Scientist: The target is an Sm domain-containing protein from the Sulfolobaceae, a family of archaea. The site of interest spans its N-terminal helix and the nearby strands and loops. The binder is a nanobody, and I number each chain sequentially rather than by an antibody scheme.

The target sequence is MSDAKIVLENLLDKSILIIVRWDIRIKGTLKGFDNHLNVLLTDAEEIIDETKSRKLGTIVIRGDSITYIYAVE

The starting nanobody is QVQLVESGGGSVQAGGSLRLSCAASGSISSFNLMGWYRQAPGKQRELVAAILSDGFALYADFVKGRFTISRDNAKNTVYLQMNSLKPEDTAVYYCKAQKGVIPRGGTLTNYWGQGTQVTVSS

This is the structural model for those sequences.
Amino acid sequence: MSDAKIVLENLLDKSILIIVRWDIRIKGTLKGFDNHLNVLLTDAEEIIDETKSRKLGTIVIRGDSITYIYAVE
Amino acid sequence: QVQLVESGGGSVQAGGSLRLSCAASGSISSFNLMGWYRQAPGKQRELVAAILSDGFALYADFVKGRFTISRDNAKNTVYLQMNSLKPEDTAVYYCKAQKGVIPRGGTLTNYWGQGTQVTVSS
Repeated sequence: MSDAKIVLENLLDKSILIIVRWDIRIKGTLKGFDNHLNVLLTDAEEIIDETKSRKLGTIVIRGDSITYIYAVE
Repeated sequence: QVQLVESGGGSVQAGGSLRLSCAASGSISSFNLMGWYRQAPGKQRELVAAILSDGFALYADFVKGRFTISRDNAKNTVYLQMNSLKPEDTAVYYCKAQKGVIPRGGTLTNYWGQGTQVTVSS
């Protein structure tokens, strides 16, 4: 858990891709997180397929929903 | 340890095509994400395209269907097929490989290639 927080700290203000349960893919700018790994994203988009996305704006993703986080930038 | 070598860059006229290759010194199936990034003079490095270990690809908005990222695990190589090139695509293109995942993977490590120049003349 502390390793995840260290990595997230280094990703602040960067674009990340989060895979949530049921293979939902969300890309956005990481603006914050807490001790439960809930994350705040701005300019977030749900990536539906290679040609289609849906803008979500500013959202919080629950830490217990997150399967993977990729550093896009 | 991990080395990434880009090739396929060069000069082309607007509307032309190039295919970039990124050969890895280890098995590309061990990376969770591989991708192409570009940096033009005076600009920040930006994502062009990335491909996940399961084959899912994502693209920057400016690509608009012109580029296709793909992988060949047998050759340990990731490709970027670039069609309908525009002068604004002129940049150094870098390959990136990412090992590790959050929250399951301990560290998250990025490896970068040295870059290959793409120049598109009007």

Colleague: All the structures and binding effects here are computed, so treat them as informed guesses rather than measurements. Each variant is compared with the reference, the best design so far. Initially that is the starting nanobody, which has no reliable placement on the target, so its contacts are unknown.

Scientist: How does Asp54Phe, in the nanobody's CDR2, affect binding strength?

Colleague: Predicted binding strength decreases. The variant trades a negative charge for an aromatic ring, but it has no reliable placement either, so contacts cannot explain the drop.

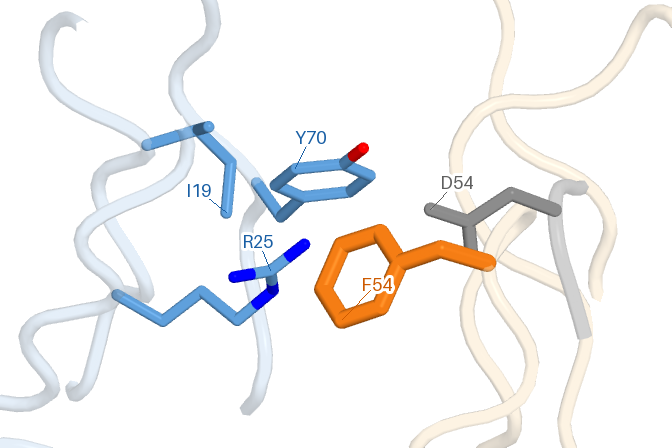
Asp54Phe with target Ile19, Arg25 and Tyr70; in close-ups, the old side chain is gray, the new one orange and target residues blue. Here and below, any dashes link polar atoms that lie close in one sampled model; the description keeps to bonds found in a majority of the models.

Scientist: Is Leu52Tyr, also in CDR2, deleterious?

Colleague: Yes, it is predicted to be. The pose remains uncertain, so it is only a guess that the larger ring is hard to accommodate.

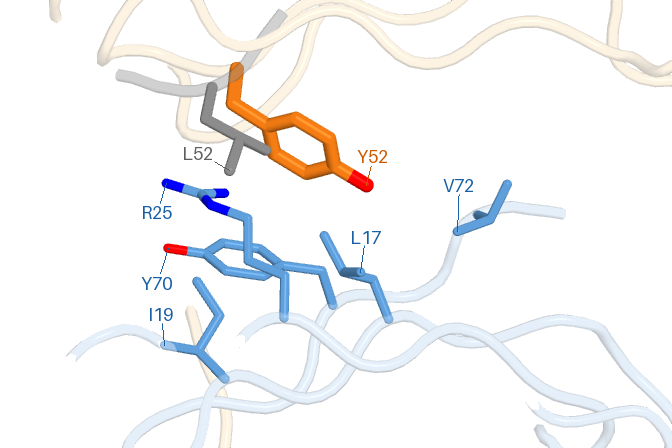
Leu52Tyr with target Leu17, Ile19, Arg25 and Tyr70.

Scientist: What does Gly55Asn do in that loop?

Colleague: It leaves modelled binding about the same. The asparagine just grazes target Glu50, probably too lightly to matter, and it is not kept.

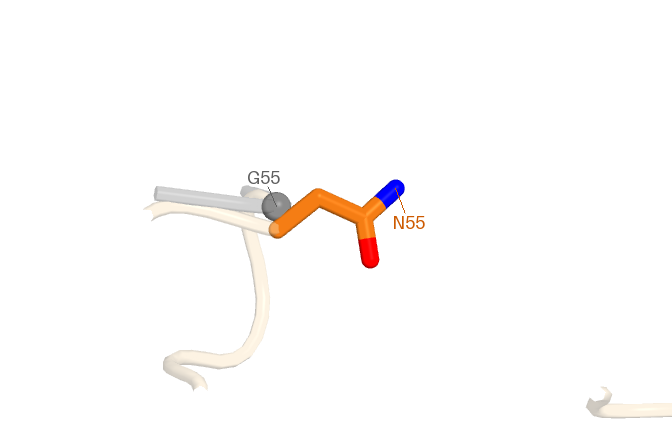
Gly55Asn, with no target residue close enough to be drawn.

Scientist: How does affinity change with Val101Pro, in CDR3?

Colleague: Predicted affinity falls. Proline restricts the backbone and removes its amide hydrogen, either of which could matter, but there is no dependable pose to check.

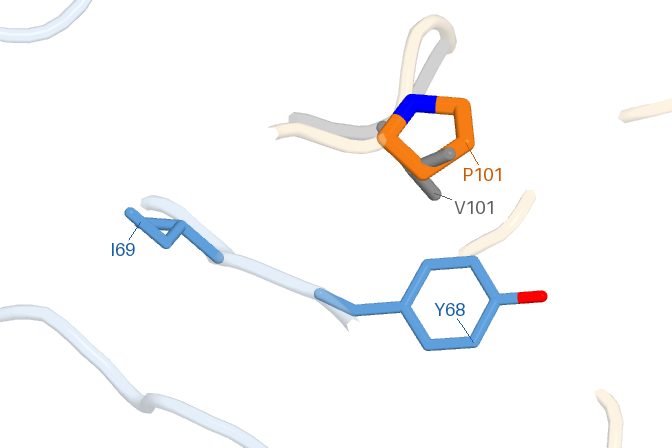
Val101Pro with target Tyr68 and Ile69.

Scientist: What is the impact of Leu52Pro, in CDR2?

Colleague: Computed binding strength is essentially unaffected. The complex stays poorly defined, so this says little about whether proline suits the loop.

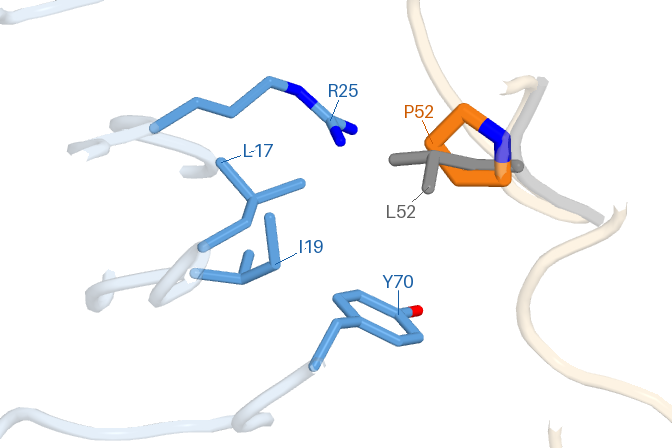
Leu52Pro with target Leu17, Ile19, Arg25 and Tyr70.

Scientist: Does Gln98Leu, in CDR3, harm binding?

Colleague: Yes, the prediction is worse. Leucine is similar in size but lacks glutamine's hydrogen-bonding amide. With the placement unresolved, I cannot name a lost partner.

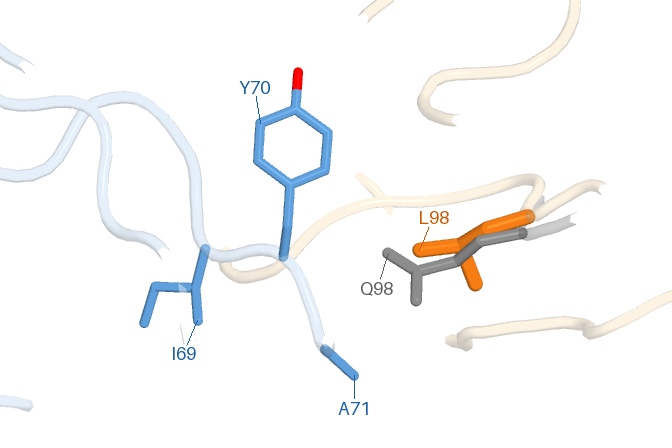
Gln98Leu with target Ile69, Tyr70 and Ala71.

Scientist: What does Leu33Val do in CDR1?

Colleague: It impairs predicted binding. Valine is shorter and may offer less hydrophobic reach, though no trustworthy pose supports that idea.

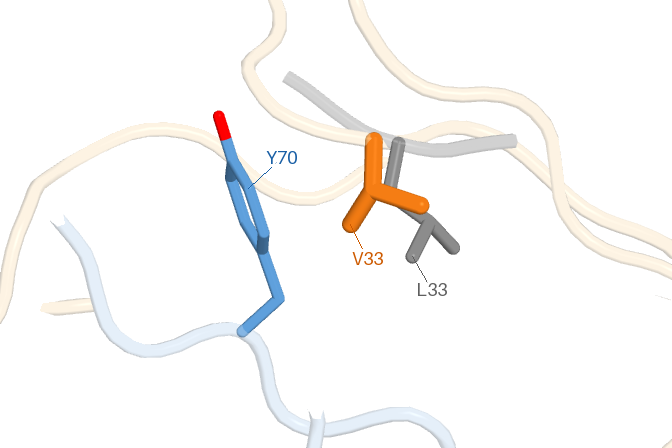
Leu33Val with target Tyr70.

Scientist: And affinity with Phe56Ser, in CDR2?

Colleague: It is expected to fall. Serine gives up a large nonpolar surface, a plausible cost, although the contacts remain unknown.

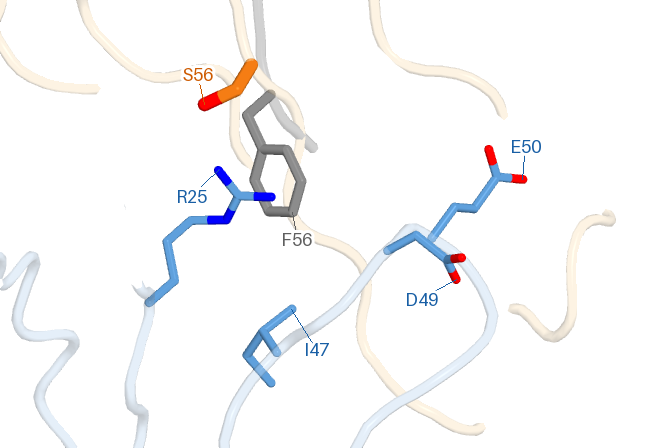
Phe56Ser with target Arg25, Ile47, Asp49 and Glu50.

Scientist: How does Leu52Asp affect binding strength?

Colleague: Predicted strength hardly moves, and the nanobody still has no settled position. In this uncertain setting, aspartate and proline are both tolerated here, whereas bulkier tyrosine is not.

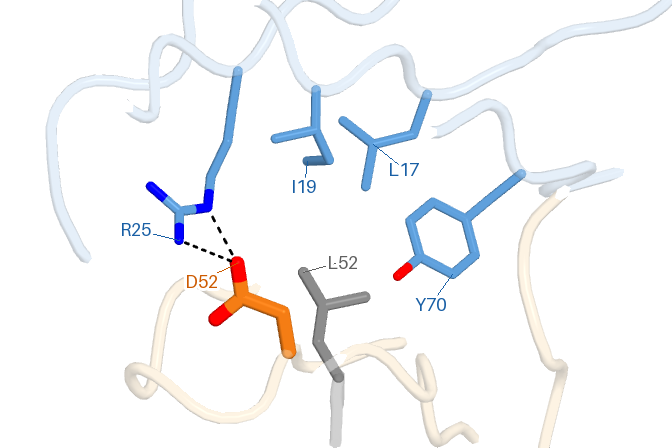
Leu52Asp with target Leu17, Ile19, Arg25 and Tyr70.

Scientist: Is Leu108Met deleterious? It sits in CDR3, where the leucine has no established contacts.

Colleague: No, it is predicted to be advantageous, and this variant becomes the reference. The nanobody now takes a defined position, with Met108 resting against Val7 in the target's helix and Tyr70 on a strand. An unbranched, flexible side chain may fit between those two surfaces more easily than leucine.

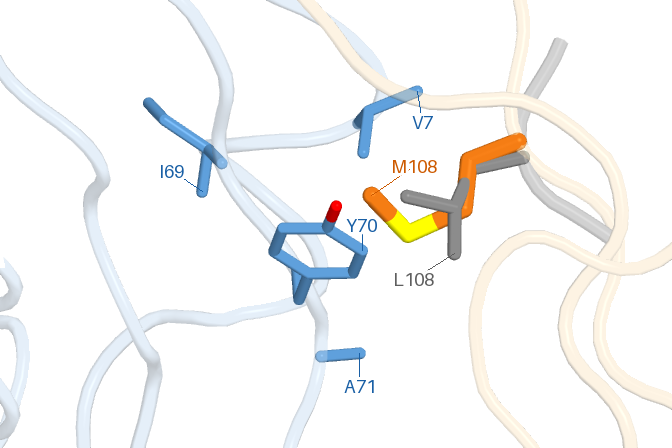
Leu108Met with target Val7, Ile69, Tyr70 and Ala71.

Scientist: In this reference, Gln98 of CDR3 lies against target Tyr70 and hydrogen-bonds to the backbone of target Ala71. What does Gln98Tyr do?

Colleague: It severely impairs modelled binding, and the defined pose is lost. Both leucine and tyrosine fare worse than glutamine here, which suggests that its amide is needed to engage the target's backbone. Tyrosine's hydroxyl, held on a large rigid ring, is probably a poor substitute.

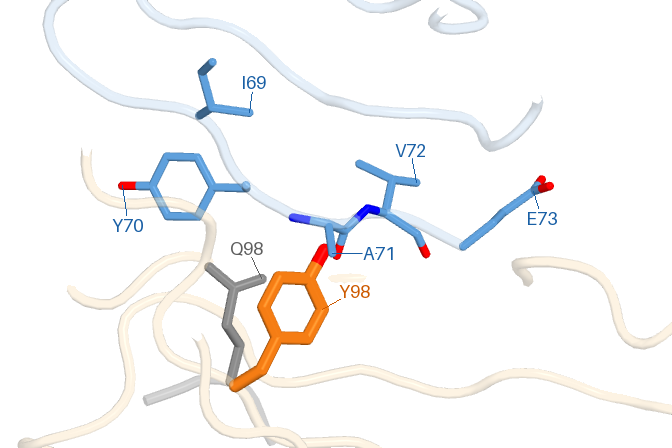
Gln98Tyr laid onto the earlier design's pose, with target Ile69, Tyr70, Ala71 and Val72.

Scientist: The nanobody's Val101, in CDR3, contacts target Tyr68 and Tyr70. How does affinity change with Val101Leu?

Colleague: Predicted affinity rises, making this the reference, with Met108 retained. Leu101 reaches target Ala4, Val7, Leu8 and Ile69, and forms a backbone-to-backbone hydrogen bond with Ile69. The longer side chain probably fills a hydrophobic patch between helix and strand.

The wider interface shifts too. The nanobody's Phe31 gains contact with target Tyr68 and a hydrogen bond from its backbone to Tyr70, while Gln98 settles against Ala71. The nanobody's Asn32 leaves target Tyr70, and framework Tyr37 loses its contact and hydrogen bond with target Val72.

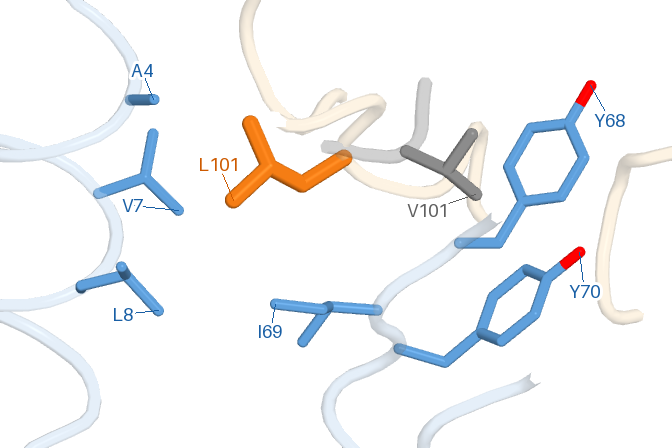
Val101Leu with target Ala4, Val7, Leu8 and Ile69.

Scientist: With that leucine touching both helix and strand, what is the impact of Leu101Pro?

Colleague: Predicted binding strength decreases sharply, and no reliable pose remains. Proline cannot reach as far or donate a backbone hydrogen bond, so it probably disrupts both the hydrophobic fit and the pairing with Ile69. That agrees with its earlier showing against valine.

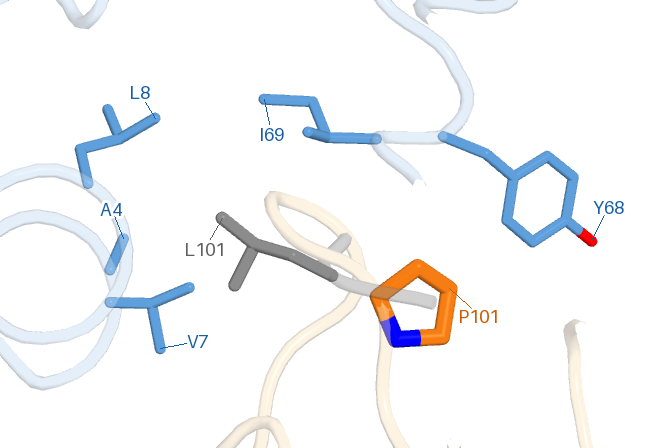
Leu101Pro with target Ala4, Val7, Leu8 and Ile69.

Scientist: Leu58, in CDR2, sits against target Leu17 and Ile47. Is Leu58Trp deleterious?

Colleague: Yes, strongly so in the prediction. Tryptophan keeps Leu17 but exchanges Ile47 for Val72, while the nanobody's Phe56 picks up target Asp49. The large ring may be unable to nestle where leucine does, and the new contacts apparently do not compensate.

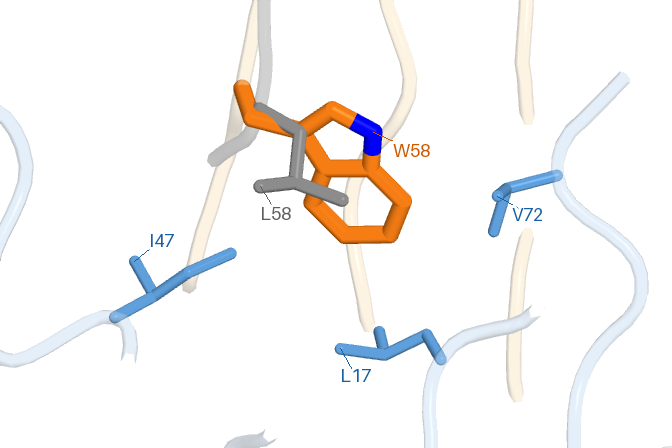
Leu58Trp with target Leu17, Ile47 and Val72.

Scientist: What does Leu58Gln do at that same Leu17 and Ile47 patch?

Colleague: It greatly weakens computed binding. Glutamine only brushes target Leu17, Lys27, Ile47 and Val72. The nanobody's Phe31 loses its hold on Tyr68 and Tyr70, and Gln98 no longer rests against Ala71. In exchange, its Asn32 meets both tyrosines and its Lys96 hydrogen-bonds to the Ala71 backbone. Taken with tryptophan, this suggests that position 58 needs both nonpolar character and moderate size.

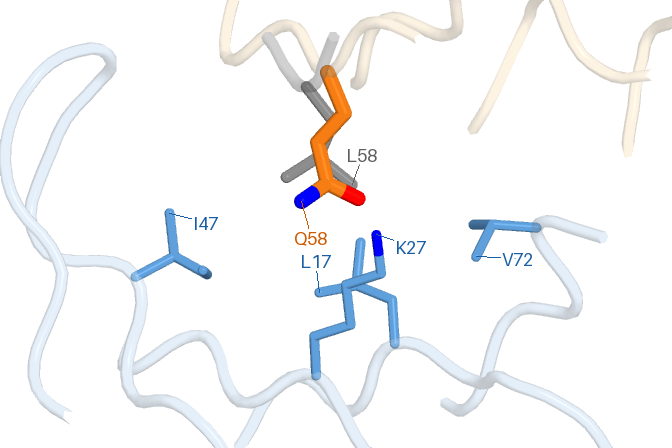
Leu58Gln with target Leu17, Lys27, Ile47 and Val72.

Scientist: Next door, Ala57 makes only glancing contact with target Glu50. What happens to affinity with Ala57Thr?

Colleague: Predicted affinity holds steady. Threonine is just as marginal against Glu50, so this position probably contributes little. The nanobody's Lys96 gains a hydrogen bond to the target's Ala71 backbone, without clear benefit, and the reference stays.

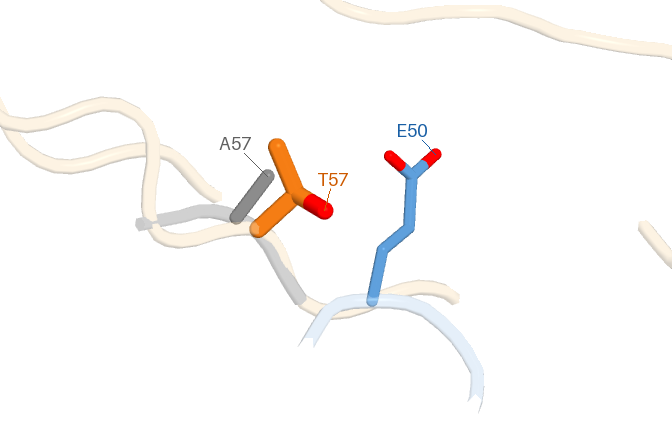
Ala57Thr with target Glu50.

Scientist: Phe56, in CDR2, covers target Leu17, Arg25 and Ile47. How does Phe56Ile affect binding strength?

Colleague: Modelled strength is largely unaffected, so phenylalanine stays. Isoleucine keeps only Arg25, but the nanobody's Leu52 now contacts target Leu17 and Arg25. Its Asn32 also meets Tyr70, while Phe31 loses both target tyrosines. These changes may balance out. Since serine fared worse in the starting design, a sizeable hydrophobic group may matter more here than aromaticity.

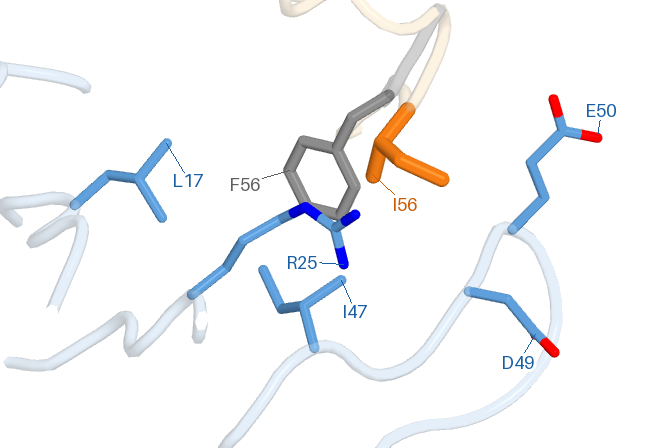
Phe56Ile with target Leu17, Arg25 and Ile47.

Scientist: Ile102, in CDR3, leans on target Tyr68. Is Ile102Glu deleterious?

Colleague: No, it is expected to help, and it joins Leu101 and Met108 in the reference. Glutamate keeps the contact with Tyr68 and adds a hydrogen bond to it. Its methylene groups can lie along the ring while its carboxylate accepts a bond from the hydroxyl, which likely suits tyrosine's mixed chemistry.

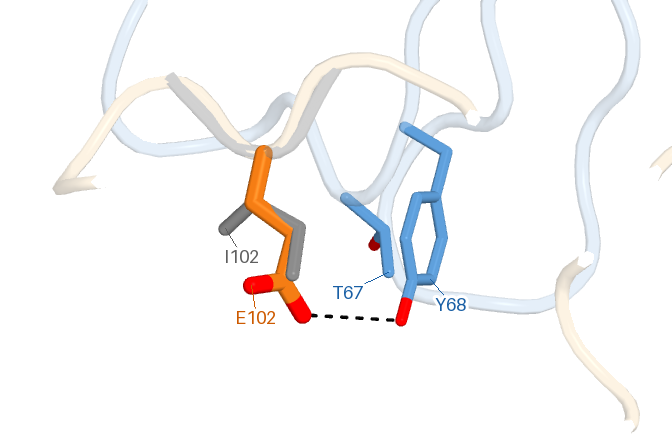
Ile102Glu with target Thr67 and Tyr68.

Scientist: In this reference, Leu52 of CDR2 touches target Tyr70. What does Leu52Tyr do in this setting?

Colleague: It impairs predicted binding, as it does in the starting design. Tyrosine keeps Tyr70 and adds target Ile19, but the nanobody's Glu102 loses its hydrogen bond to Tyr68, and Met108 loses contact with target Leu11. The extra bulk may nudge the nanobody enough to loosen CDR3, so a local gain comes at a distant cost.

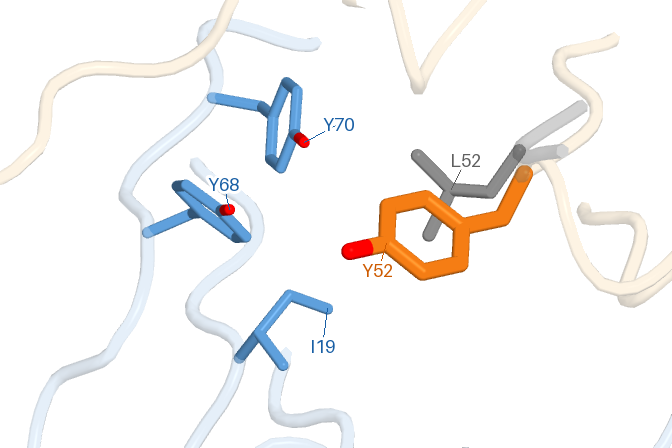
Leu52Tyr with target Ile19, Tyr68 and Tyr70.

Scientist: Which design comes out best overall?

Colleague: The one carrying Val101Leu, Ile102Glu and Leu108Met, all in CDR3. Its predicted binding is far better than the starting nanobody's, although confidence in its interface is only moderate.

Its sequence is QVQLVESGGGSVQAGGSLRLSCAASGSISSFNLMGWYRQAPGKQRELVAAILSDGFALYADFVKGRFTISRDNAKNTVYLQMNSLKPEDTAVYYCKAQKGLEPRGGTMTNYWGQGTQVTVSS

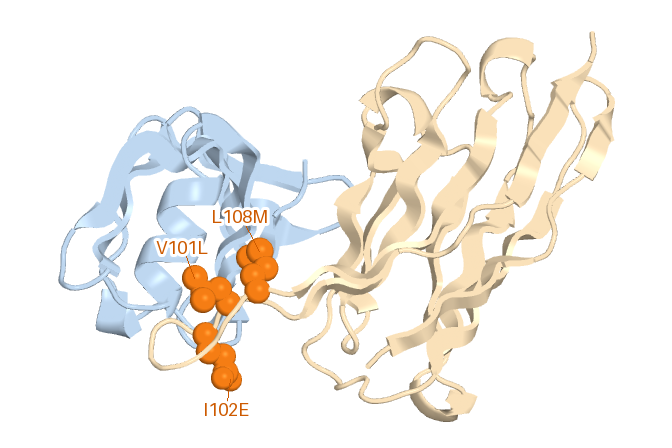
The final complex, with the target pale blue, the nanobody pale orange and side chains that differ from the start as orange spheres.

Scientist: What does this target want from a binder?

Colleague: The predictions favor a CDR3 that bridges the target's helix and the strand running from Tyr68 to Ala71. That means leucine at 101, against Ala4, Val7, Leu8 and Ile69, with its backbone free to pair with Ile69. It also means flexible, hydrophobic methionine at 108, against Val7, Leu11 and Tyr70. Polar groups are favored where they have a specific partner: Gln98 for the target's Ala71 backbone, and Glu102 for its Tyr68.

Around that core, the nanobody's Phe31 engages both target tyrosines, and Leu33 and Leu52 lie against Tyr70. CDR2 covers a second patch, where the predictions favor a sizeable hydrophobe at 56 over target Leu17, Arg25 and Ile47, and leucine at 58 against Ile47. The nanobody's Asp54 forms a salt bridge with target Arg25.

They disfavor proline at 101, leucine or tyrosine at 98, tryptophan or glutamine at 58, and tyrosine at 52. With less certainty, because the poses are unresolved, they also argue against phenylalanine at 54, valine at 33 and serine at 56.